# A nanobody against Trichuris major sperm protein

A lysine flanked by two more lysines sits at the heart of this site, on a strand of the major sperm protein from Trichuris. Every structure and binding outcome here comes from prediction, and none has been measured.

Target sequence: MAAQDEVKTQPDKRFSFNAPYSKDQVYAIRLTDDGPKPVMWTIQSTAPDRIKFSAENGYLPPTESTNVTVTLNPFEFKDGLNDRFNIEWINVPDDGPKAFDMEYMQKCDVIKKKVITIHYNL

Starting nanobody: QVKLQQSGGGLVQPGGSLRLSCAASESITNVEQWGWYRQAPGNQRELVATIAGDGIINYADSVKGRFTISRDNAKNTVYLQMNNLEPGDTAVYYCNLELIVTDTHIDTYWGQGTQVTVSS

Numbering runs sequentially along each chain, not by an antibody scheme, and residues are the binder's unless marked as the target's.

At the start, CDR3 residues Thr104, Ile106 and Thr108 and framework Trp110 form backbone hydrogen bonds with target Val115, Lys113, Ile111 and Asp109, respectively. Each step mutates the parent, the best design so far.

## Step 1

Are leucine in place of Asp107 and isoleucine in place of Tyr109 harmful or helpful to the complex?

Result: Helpful, by prediction, and both are kept. Position 107 trades a salt bridge with target Lys112 for nonpolar contact with target Val110. Nearby in CDR3, Ile109 only grazes that valine, where tyrosine had rested. Leucine may cover it better, but neither mutation is tested alone.

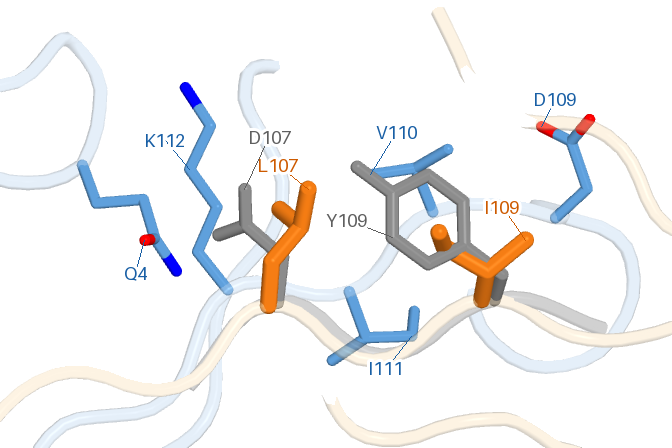
Leucine in place of Asp107 and isoleucine in place of Tyr109, with old side chains gray, new ones orange, and target residues, including Val110 and Lys112, blue. These views use one predicted model apiece and draw its polar contacts as dashes; the text follows the consensus of the predictions, so the two can differ.

## Step 2

If phenylalanine in place of Glu98 and arginine in place of His105 were the only differences from the parent, would binding stay the same?

Result: No, predicted binding falls sharply. No reliable pose emerges. These CDR3 mutations remove Glu98's salt bridge with target Lys113 and add positive charge near target Lys114, and either could be costly.

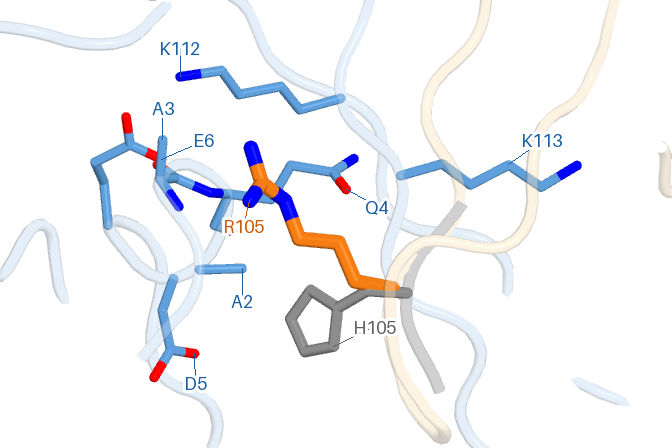
Arginine in place of His105, overlaid on the parent's pose, near target Gln4, Asp5 and Lys112.

## Step 3

Plainly, do lysine in place of Asp103 and leucine in place of Ile109 help or harm binding?

Result: They harm predicted binding badly. The binder cannot be placed with confidence. Asp103 in CDR3 had paired with target Lys13, so charge reversal is a likelier cause than the modest change at 109.

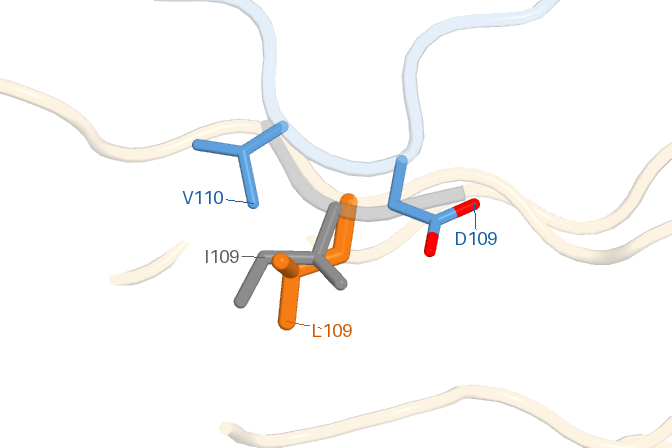
Leucine in place of Ile109, beside target Asp109 and Val110.

## Step 4

Is glutamate in place of Asp103 harmful or helpful?

Result: Neither; the prediction is roughly neutral, and the parent stays. The longer acid still pairs with target Lys13, suggesting that this flexible lysine accommodates either reach.

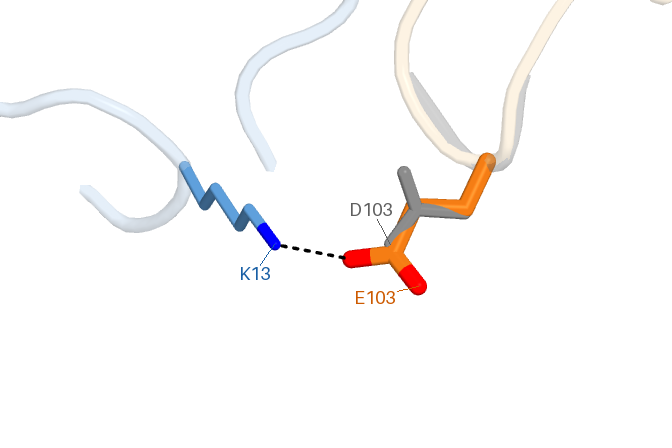
Glutamate in place of Asp103, beside target Lys13.

## Step 5

With aspartate in place of both Ile100 and Leu107, would binding remain the same?

Result: No, it is expected to drop steeply. No dependable pose is found. The leucine that met target Val110 is gone, although the starting design tolerated Asp107. Ile100 had no steady target contact, so it may instead support the shape of CDR3.

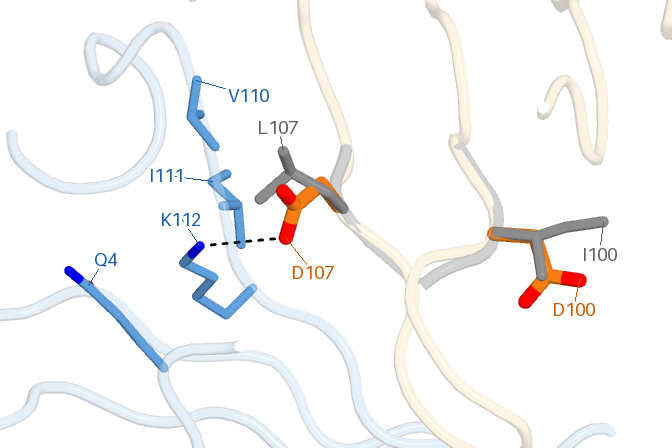
Aspartate in place of Leu107 and Ile100, with target Val110 and Lys112.

## Step 6

Do arginine in place of Trp34 and leucine in place of His105 help or harm?

Result: They help predicted binding, and both carry forward. His105 lay against target Gln4 and Lys114, whereas leucine meets target Asp5, Trp89 and Lys112. The aromatic ring and the lysine's carbon chain plausibly suit a nonpolar partner.

Leu107 shifts from target Val110 to target Ala3, and Thr104 loses its backbone bond with target Val115. Position 34, in CDR1, makes no lasting target contact before or after, so its share is unknown.

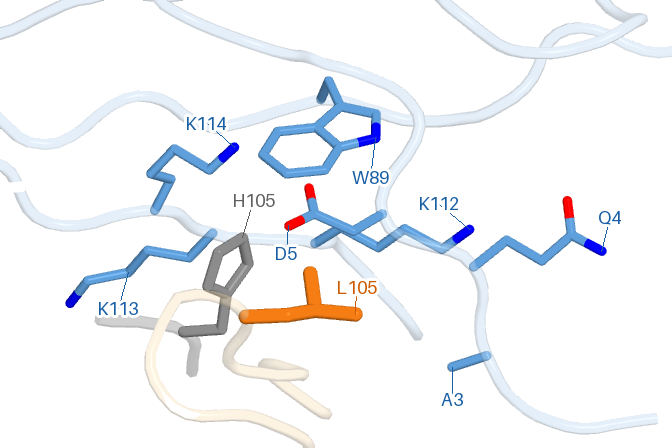
Leucine in place of His105, among target Asp5, Trp89, Lys112 and Lys114.

## Step 7

Are arginine in place of Leu107 and lysine in place of Ile109 harmful or helpful?

Result: Very harmful, in the model. The pose becomes uncertain. Leu107 had rested on target Ala3 and Lys112, and the lysine-rich strand probably repels the two added positive charges.

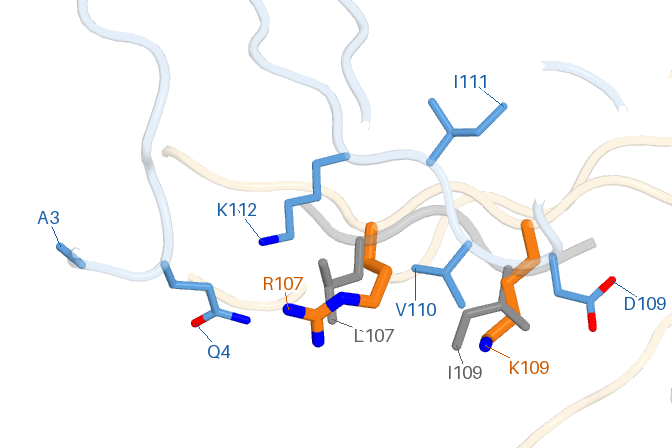
Arginine in place of Leu107 and lysine in place of Ile109, near target Ala3, Val110 and Lys112.

## Step 8

Would binding be unchanged with glutamine in place of Leu107 and serine in place of Thr108?

Result: No, computed binding decreases. Ser108 keeps both the backbone bond and the packing with target Ile111. Gln107 leaves target Ala3 and Lys112 for target Val110, and Leu105 also loses that lysine. Poorer packing there may explain the decline.

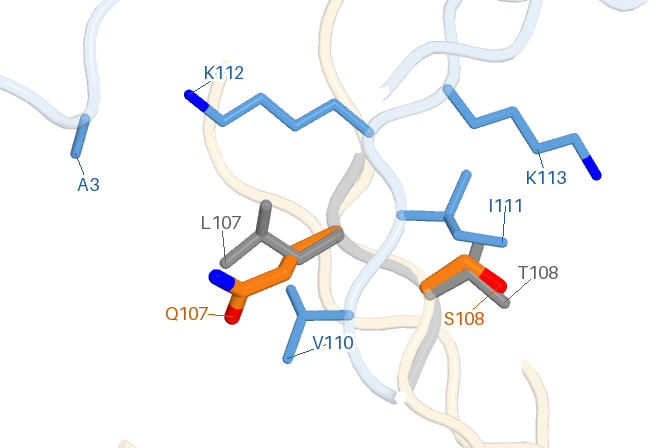
Serine in place of Thr108 and glutamine in place of Leu107, near target Val110, Ile111 and Lys112.

## Step 9

Put simply, do tryptophan in place of Asp103 and valine in place of Ile109 help or harm?

Result: They greatly harm predicted binding. Tryptophan leans on target Lys13 but cannot form the former salt bridge. Val109 gains packing with target Val110, while Leu107 loses target Ala3. As in step 3, the missing acid is a likely cause, though never isolated.

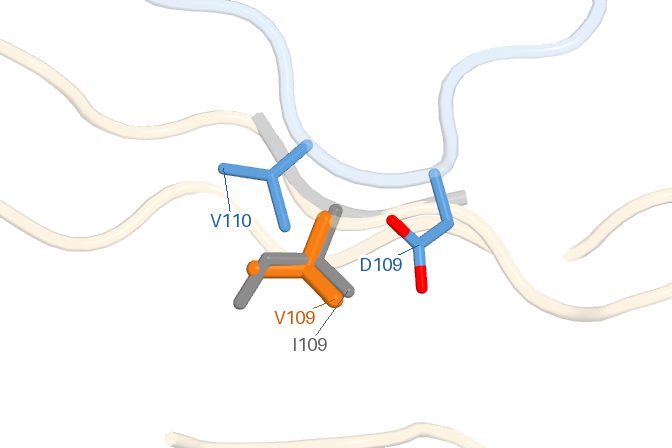
Valine in place of Ile109, beside target Asp109 and Val110.

## Step 10

Are serine in place of Glu98 and leucine in place of Thr104 harmful or helpful?

Result: Severely harmful, by prediction. No convincing complex appears. Serine lacks the charge that paired with target Lys113, and leucine lacks the hydroxyl of Thr104, which hydrogen-bonded to target Asp5. Either loss could matter.

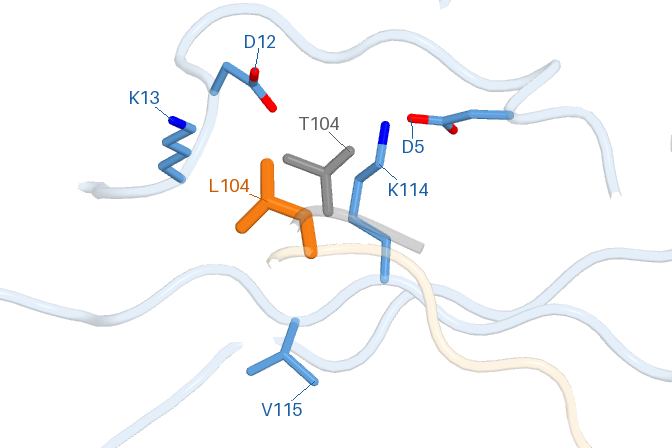
Leucine in place of Thr104, near target Asp5 and Lys13.

## Step 11

If isoleucine in place of Leu105 were the only difference, would binding remain the same?

Result: No, modelled binding falls a long way. Isoleucine keeps target Asp5 and Trp89 but exchanges target Lys112 for Lys114. Leu107 moves from target Ala3 to Val110, and binder Val101 takes up the alanine. Branching closer to the backbone apparently disturbs the fit, despite equal size.

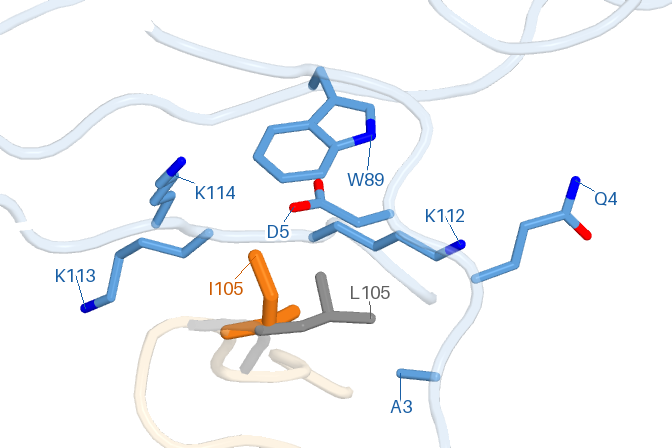
Isoleucine in place of Leu105, among target Asp5, Trp89, Lys112 and Lys114.

## Step 12

Does tryptophan in place of Leu107 help or harm?

Result: It harms predicted binding heavily. The ring keeps target Lys112 but loses target Ala3. Leu105 and Thr108 also lose their packing on target Lys112 and Ile111, respectively, suggesting that the bulk displaces its neighbours. Thr104's regained backbone bond with target Val115 does not compensate.

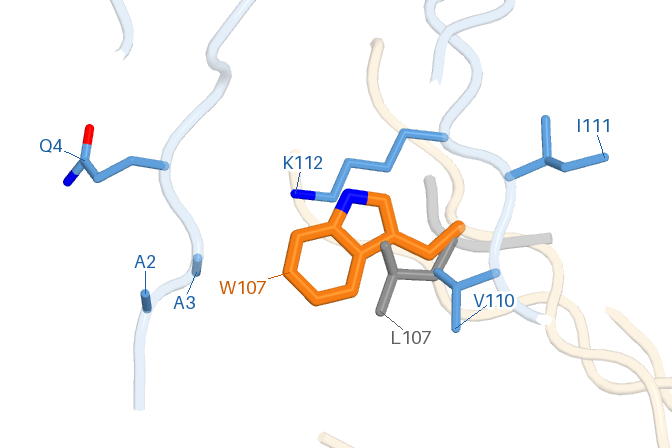
Tryptophan in place of Leu107, near target Ala3, Ile111 and Lys112.

## Step 13

Are glutamate in place of Asp103 and aspartate in place of Thr104 harmful or helpful?

Result: Neither; predicted binding is about level, so the parent stays. Both acids pair with target Lys13. However, position 104 swaps its hydrogen bond to target Asp5 for a close approach of like charges, and Leu107 loses target Ala3. Gains and losses may cancel.

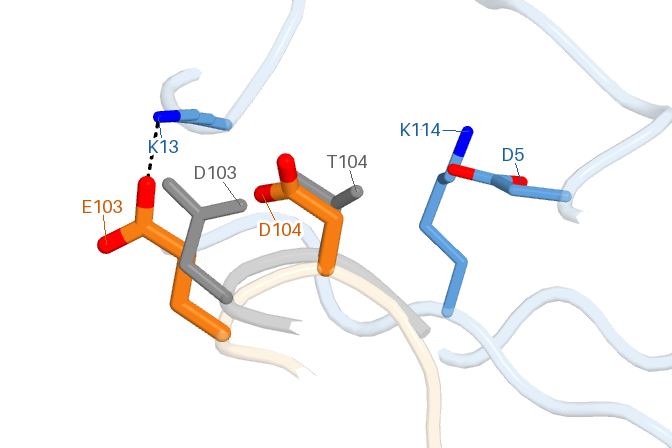
Aspartate in place of Thr104 and glutamate in place of Asp103, near target Asp5 and Lys13.

## Step 14

Would binding hold steady with isoleucine in place of Leu105 and tryptophan in place of Ile106?

Result: No, it is predicted to weaken greatly. Trp106 keeps its contacts with target Lys113 and adds target Val115, while Ile109 settles against target Val110. Position 105 again loses target Lys112. That mutation was damaging alone in step 11, so the tryptophan's own effect is unclear.

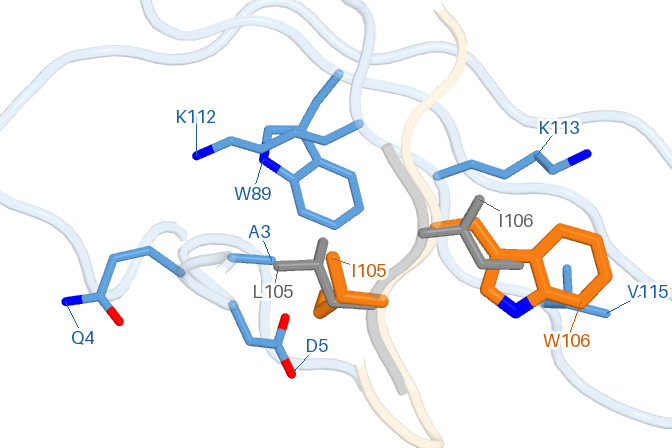
Isoleucine in place of Leu105 and tryptophan in place of Ile106, near target Trp89, Lys113 and Val115.

## Step 15

Plainly, does isoleucine in place of Thr108 help or harm?

Result: It helps predicted binding and is kept. The backbone bond and packing with target Ile111 remain, and the side chain now also reaches target Glu88 and Lys113. Isoleucine branches like threonine but offers more nonpolar surface, probably covering the carbon chains of those charged residues.

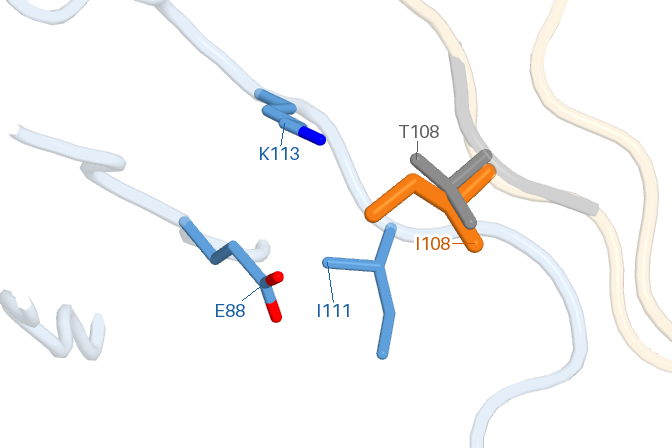
Isoleucine in place of Thr108, among target Glu88, Ile111 and Lys113.

## What the target wants

The best design, from step 15, carries Arg34, Leu105, Leu107, Ile108 and Ile109. It has a confidently modelled interface and is predicted to bind far better than the start.

Final sequence: QVKLQQSGGGLVQPGGSLRLSCAASESITNVEQRGWYRQAPGNQRELVATIAGDGIINYADSVKGRFTISRDNAKNTVYLQMNNLEPGDTAVYYCNLELIVTDTLILIIWGQGTQVTVSS

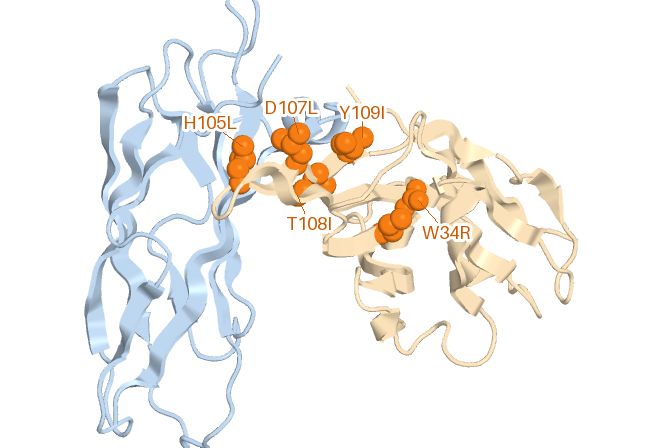
The whole final complex, with the target pale blue, the binder pale orange, and side chains that differ from the start as orange spheres.

The predictions favor a binder that pairs with the target's strand through the backbone of positions 106, 108 and 110. Along it they favor medium-sized aliphatic side chains: leucine at 105 against target Trp89 and Lys112, leucine at 107 against target Ala3, and isoleucine at 108 across target Glu88, Ile111 and Lys113.

Around that core, the favored designs keep Glu98 for target Lys113, either acid at 103 for target Lys13, framework Lys3 for target Asp109, and a small polar residue at 104. The predictions argue most directly against isoleucine at 105 and tryptophan at 107. On the less certain evidence of paired mutations, they also favor keeping Ile100 and avoiding lost acids or added positive charge near the target's lysines.